User: The target is the bacterial ribonuclease VapC: MAYLDTSVLGSYYCPETLSAAVNRALAALPAPAISPLVDVEFCSLLALKVRQRELTRAAAQKALAQFRQHLSDGYYQSLEIGAREYDIARTWLAGFNTPLRTLDALHLACAHAHGRTLWTTDKPLAQAAHALGVNHRLLKV
The starting design is a 68-residue minibinder: SLLRRLEEIAERVRRGGDDEELIADMLAPLFGLSRKKARRLARRALARPGADAMDIFYMFQNVVREPD

The predicted pose of the binder on its target:
Amino acid sequence: MAYLDTSVLGSYYCPETLSAAVNRALAALPAPAISPLVDVEFCSLLALKVRQRELTRAAAQKALAQFRQHLSDGYYQSLEIGAREYDIARTWLAGFNTPLRTLDALHLACAHAHGRTLWTTDKPLAQAAHALGVNHRLLKV
Amino acid sequence: SLLRRLEEIAERVRRGGDDEELIADMLAPLFGLSRKKARRLARRALARPGADAMDIFYMFQNVVREPD
Repeated sequence: MAYLDTSVLGSYYCPETLSAAVNRALAALPAPAISPLVDVEFCSLLALKVRQRELTRAAAQKALAQFRQHLSDGYYQSLEIGAREYDIARTWLAGFNTPLRTLDALHLACAHAHGRTLWTTDKPLAQAAHALGVNHRLLKV
Repeated sequence: SLLRRLEEIAERVRRGGDDEELIADMLAPLFGLSRKKARRLARRALARPGADAMDIFYMFQNVVREPD
């Protein structure tokens, strides 16, 4: 059972960063999980691409619409990030021996607390997951 | 970029070119489709009025997620 971080959505919905590995892996995967954090972060990613002129506004709207259609069609499970997940993330960060940033720690904590394998295209995040003993899969891009 | 190449090919087809095969050849390996299925999807995507490169890309993506 997989939890997808936002880097996976970027590689799946943004054709400029398209990964055949990501597309094939998600096509074979029934009901992968995300969180409302991933939802918000994907909007932020698209907004950044518009500001950097990597996507037009119209193209970003289409990418968002495709993602929203998949949510509406039940392709994703939504997992909550609550007090338990915040406590886990705080404990990891307070060990002062990981390069995790806040959002990455919350992704890892969500996946870990819900017994999901974290899927990511971000090698530093996969390395941090390995060091913390969190089940993970690094997808090639 | 993939989007640029898709849009260039789509424009040539709209001007009366016969380059549906180029779209199929480009996208079939990305989505793991047979050449026959990719050609059919490319033809269907290009028949849609006003479809741009992202519309074509997402049509392929959606079909791959459907059961046969």
Where does it sit?

Expert: Mainly its fourth helix lies against the target's Y12 to R24 stretch and the helix bearing K62 and Q66. All structures and binding changes here are computed, with no measurement to confirm them.

User: Does L30→Y + Y58→S reduce the binder's affinity?

Expert: Binder loop residue L30 touches target L18 and A20, while Y58, in helix 4, hydrogen-bonds to the target's Y13 backbone and packs against Y13, K62, A63 and Q66. Predicted affinity does decrease. Y30 retains A20, but S58 only grazes Q66. Losing the ring may be costly, though neither substitution is isolated.

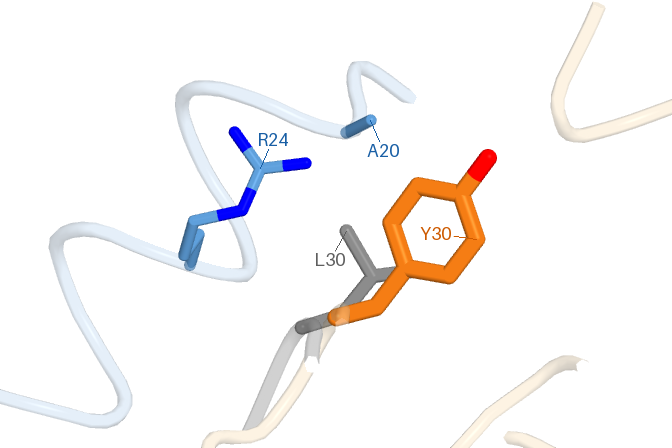
L30→Y near target A20 and R24, with the old side chain gray, the new orange and target residues blue. Throughout, dashed lines are the polar contacts of just the one model drawn; only those that persist from model to model count as bonds in the text.

User: I need at least the starting affinity. Does R5→K + E21→A + M26→F clear that bar?

Expert: These residues, in helices 1 and 2, have no stable target contacts. The mutant is predicted to surpass the start and becomes the incumbent, the design to build on. The new side chains stay off the target too, so the benefit is presumably indirect. Elsewhere, binder L3 gains target L18, and binder F57 trades target P15 for N23.

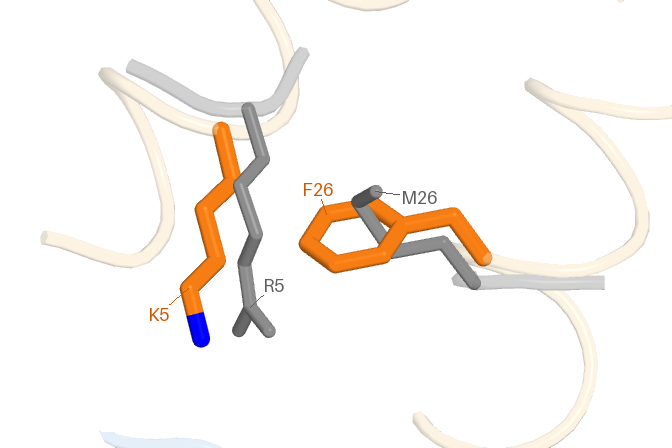
R5→K and M26→F, with no target residue close enough to draw.

User: Is L30→E a gain-of-affinity substitution?

Expert: L30 now rests on target A20 alone. Predicted affinity falls, so the incumbent stays. Glutamate finds no lasting partner, suggesting that the small nonpolar contact helps in this pose.

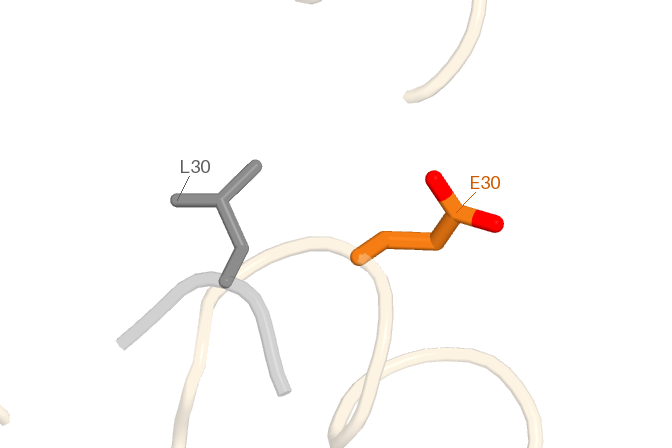
L30→E, with no target residue within drawing range.

User: Is L3→R + R65→K + E66→D the better binder?

Expert: L3, in helix 1, touches target P15 and L18. R65, in helix 4, leans on target Y75, which the binder's E66 brushes. The mutant is predicted to be far worse. Its placement is too uncertain to reveal contacts or single out a cause.

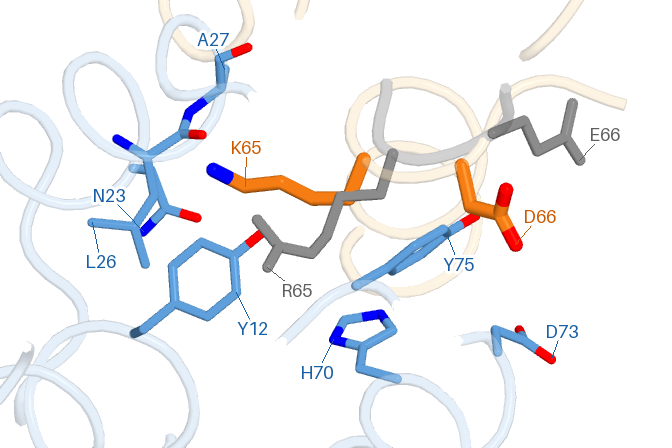
R65→K and E66→D laid onto the earlier pose, near target Y12, H70 and Y75.

User: Would you keep or drop S1→F + M54→S + F57→M?

Expert: S1 hydrogen-bonds to target E16. In helix 4, M54 touches target P15, A59, K62 and A63, and F57 touches L18 and N23. Drop it, since predicted binding suffers badly. No reliable pose emerges, though shrinking two hydrophobic interface residues is a plausible cause.

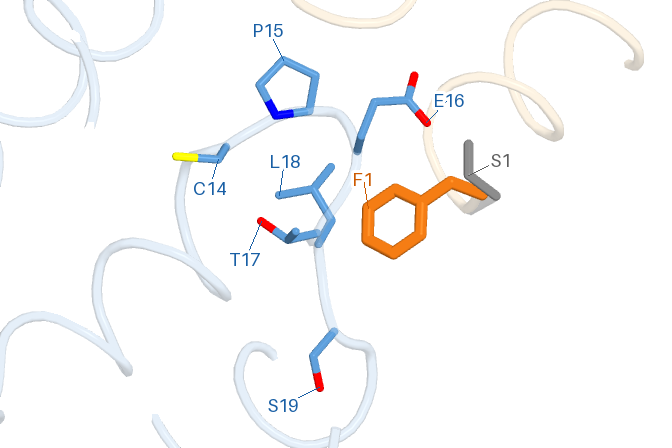
S1→F laid onto the earlier pose, near target P15, E16 and T17.

User: How would you describe the impact of L30→E + N62→D?

Expert: L30 rests on target A20, and the binder's N62, in helix 4, hydrogen-bonds to target Q66 and H70. The predicted impact is positive, making this the incumbent. E30 skims A20 and D62 has no steady partner, but the binder shifts: its L2 and L6 meet target P15, and its F31 backbone bonds to target R24. Since L30→E alone loses, N62→D or the pairing probably favors this arrangement.

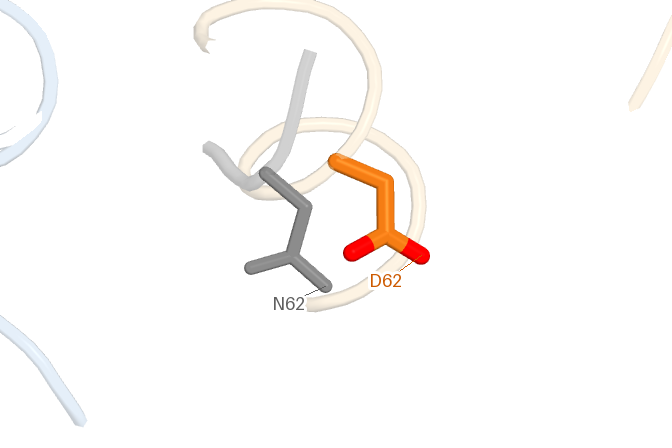
N62→D, with no target residue close enough to show.

User: Does L2→E + R65→E reduce affinity?

Expert: L2, in helix 1, touches target P15. R65 now hydrogen-bonds to target Y12 and Y75 and packs against A27 and Y75. Predicted affinity drops sharply. E2 spreads along target P15 to L18, while E65 keeps Y12 and A27 but loses Y75. That loss could matter, as could placing a carboxylate beside target E16.

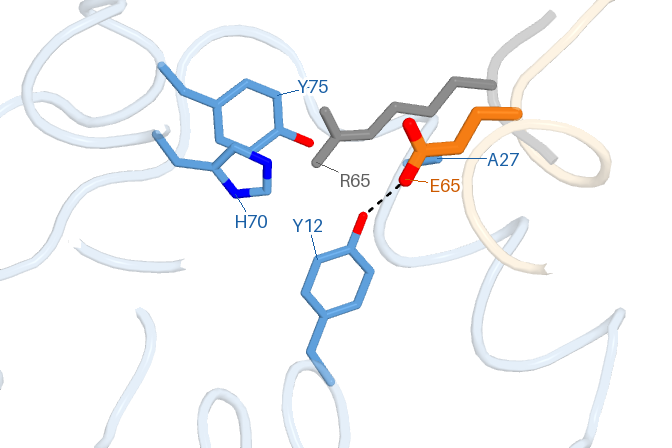
R65→E among target Y12, A27, H70 and Y75.

User: Does L2→M + F31→Y at least match the incumbent?

Expert: L2 touches target P15, and loop residue F31 bonds to target R24 through its backbone. The mutant is predicted to fall short. Both interactions survive, so the contacts leave the loss unexplained.

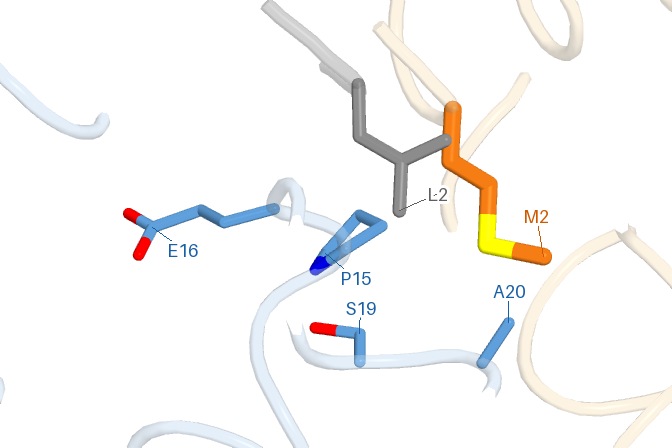
L2→M near target P15, E16, S19 and A20.

User: Does L2→F + M54→V gain affinity?

Expert: L2 lies on target P15, and M54 spans target P15, A59 and K62. The pair reduces predicted affinity. F2 adds target S19 and A20, but V54 holds only K62. Short, branched valine may lack methionine's reach, although either substitution could be responsible.

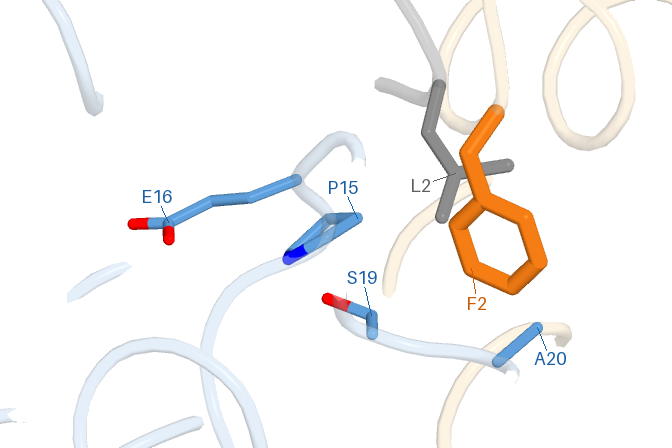
L2→F beside target P15, E16, S19 and A20.

User: Is R65→K alone the better binder?

Expert: R65 bonds to target Y12 and Y75 and lies against A27 and Y75. The mutant is predicted to be far worse. Lysine still touches Y75 but loses A27 and both hydrogen bonds. Charge is preserved, so arginine's longer reach and flat, hydrogen-bonding guanidinium group probably make the difference.

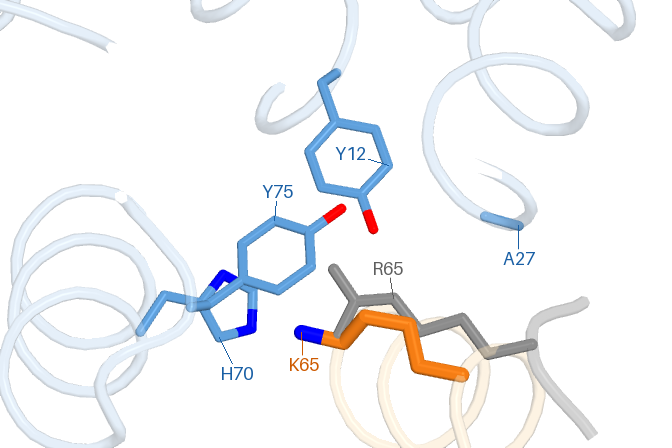
R65→K among target Y12, A27, H70 and Y75.

User: Would you keep L6→E + F57→Y + R65→W?

Expert: L6, in helix 1, touches target P15, F57 nestles among target Y12, Y13, C14, P15 and S19, and R65 engages both target Y12 and Y75. Drop it, as predicted binding is much weaker. There is no dependable pose to interpret, but the lysine result makes losing R65 a suspect.

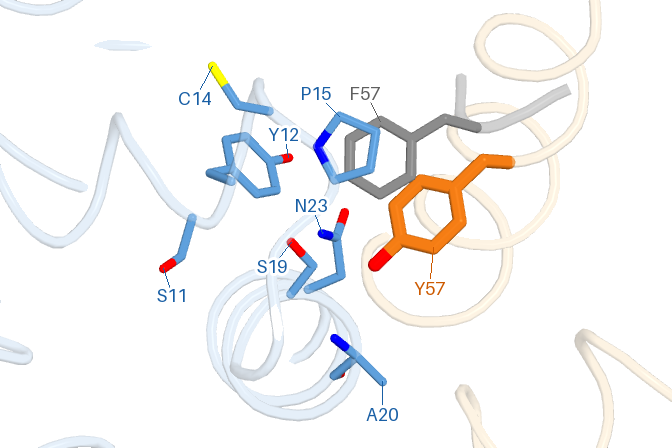
F57→Y laid onto the earlier pose, near target Y12, C14, P15 and S19.

User: What is the impact of R15→E + D19→E + A45→V?

Expert: These sit in binder helices 1, 2 and 3, without steady target contacts. The predicted impact is negative. The replacements make none either, yet binder F57 loses target C14 and S19, and binder F31 trades its bond to target R24 for contact with L18. A subtle change in how the helices sit might be responsible.

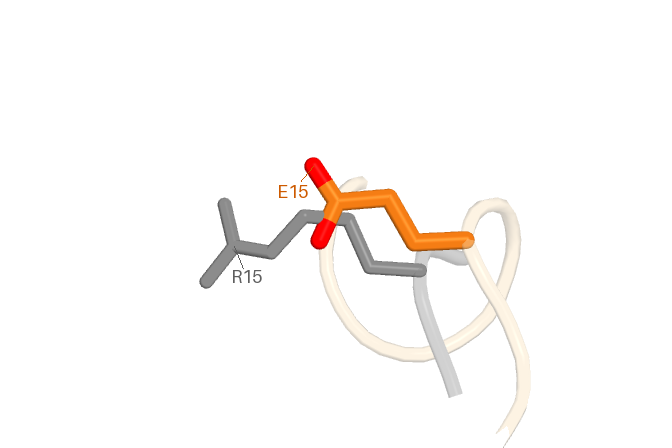
R15→E, with no target residue near enough to draw.

User: Does L2→Y + F57→M reduce affinity?

Expert: L2 touches target P15, and F57 covers target Y12 to P15 plus S19. Predicted affinity decreases greatly. Y2 moves to target L18, A20 and N23, M57 reaches only Y13 and L18, and binder L6 also leaves target P15. Flexible methionine may be a poor stand-in for the ring, though Y2 could contribute.

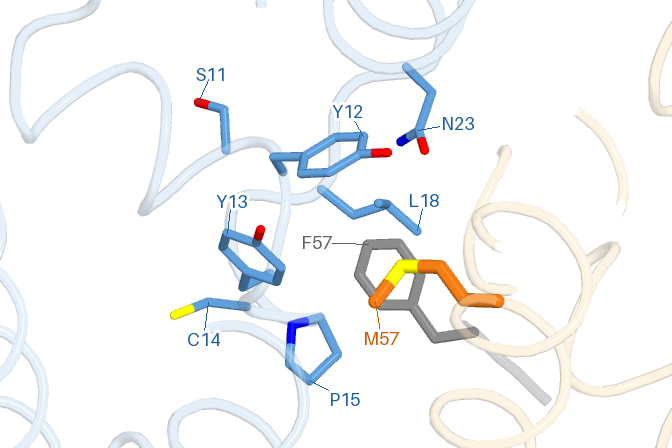
F57→M near target Y12, Y13, P15 and L18.

User: Does L3→R + F31→L + F57→Y clear the incumbent's bar?

Expert: L3 touches target P15, F31's backbone bonds to target R24, and F57 covers the patch around target Y13. The prediction falls short. The pose shifts: R3 only brushes target P15 and E16, L31 detaches, and Y57 touches target L18 and bonds to N23 and the Y12 backbone. Binder L2 and L6 leave P15, and the new hydrogen bonds apparently fail to repay the lost packing.

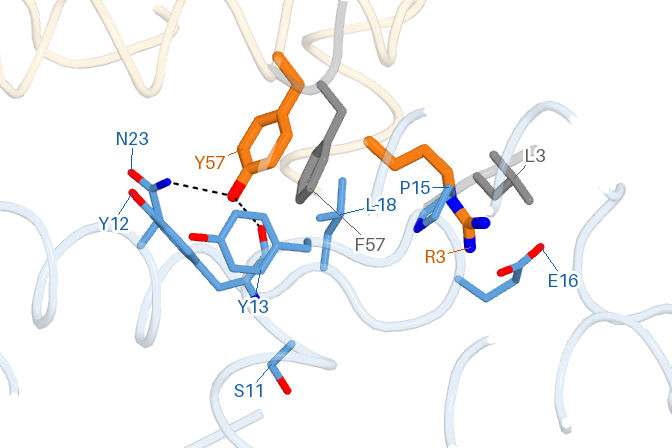
F57→Y and L3→R near target Y12, P15, E16, L18 and N23.

User: Does L6→F + Y58→F + V64→N gain affinity?

Expert: L6 touches target P15, Y58 bonds to the target's Y13 backbone and packs against Y13, A63 and Q66, and V64, in helix 4, touches target R24. Predicted affinity is greatly reduced. F6 keeps P15, F58 touches only target K62 and Q66, and N64 makes glancing contacts. The missing hydroxyl accounts for the lost Y13 bond, but its share of the decline is unknown.

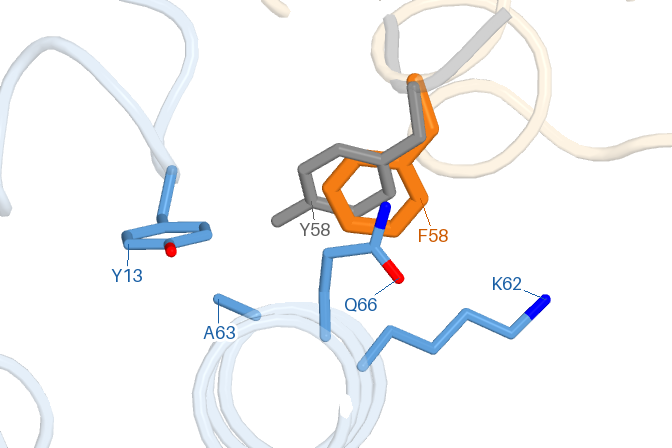
Y58→F near target Y13, K62, A63 and Q66.

User: Is L27→Q the better binder?

Expert: L27, in helix 2, has no stable target contact. The mutant is predicted to be better and becomes the incumbent. Q27 also stays off the target, but binder Q61 and V64 now pack against target N23, suggesting an indirect adjustment of helix 4.

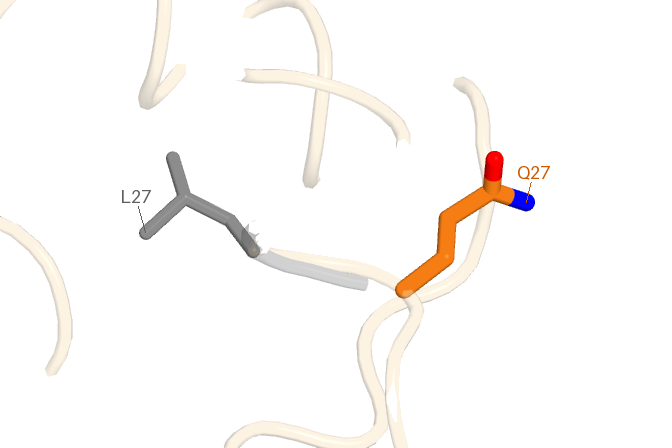
L27→Q, with no target residue close enough to draw.

User: Which design comes out best?

Expert: That last incumbent, carrying R5→K + E21→A + M26→F + L27→Q + L30→E + N62→D. It is predicted to bind far better than the start, with a confidently modelled interface: SLLRKLEEIAERVRRGGDDEALIADFQAPEFGLSRKKARRLARRALARPGADAMDIFYMFQDVVREPD

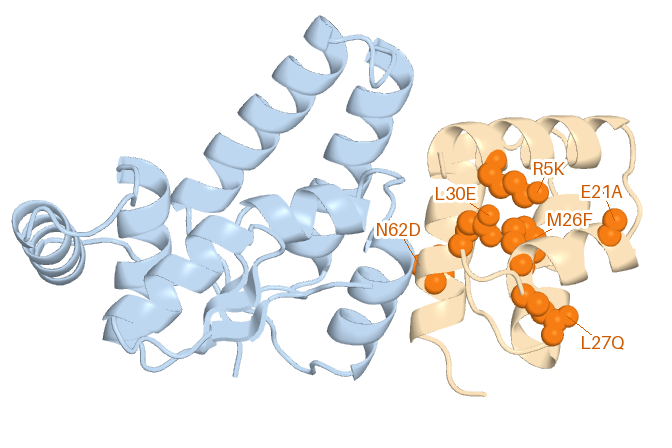
The final complex, with the target pale blue, the binder pale orange and side chains that differ from the start as orange spheres.

User: So what does this target want from a binder?

Expert: The predictions favor a helix with phenylalanine at 57 against target Y12 to P15, tyrosine at 58 bonding to the target's Y13 backbone, and methionine at 54 bridging target P15, A59 and K62. Binder leucines 2, 3 and 6 add nonpolar cover for P15. These preferences come from combined substitutions, so they are tentative. Arginine at 65, beside target A27 and Y75, has the clearest support, although its hydrogen bonds do not persist in the final model.

Around that core, binder D52 and D55 form salt bridges with target K62, binder Q61 bonds to target Y12, N23 and Q66, and binder F60 and V64 pack along target A20 to R24. The predictions discourage shortening the core side chains, putting charges against P15 or treating lysine as equivalent to arginine. The predicted gains come from positions that end up with little or no target contact, so those are worth exploring, though changes there can also hurt.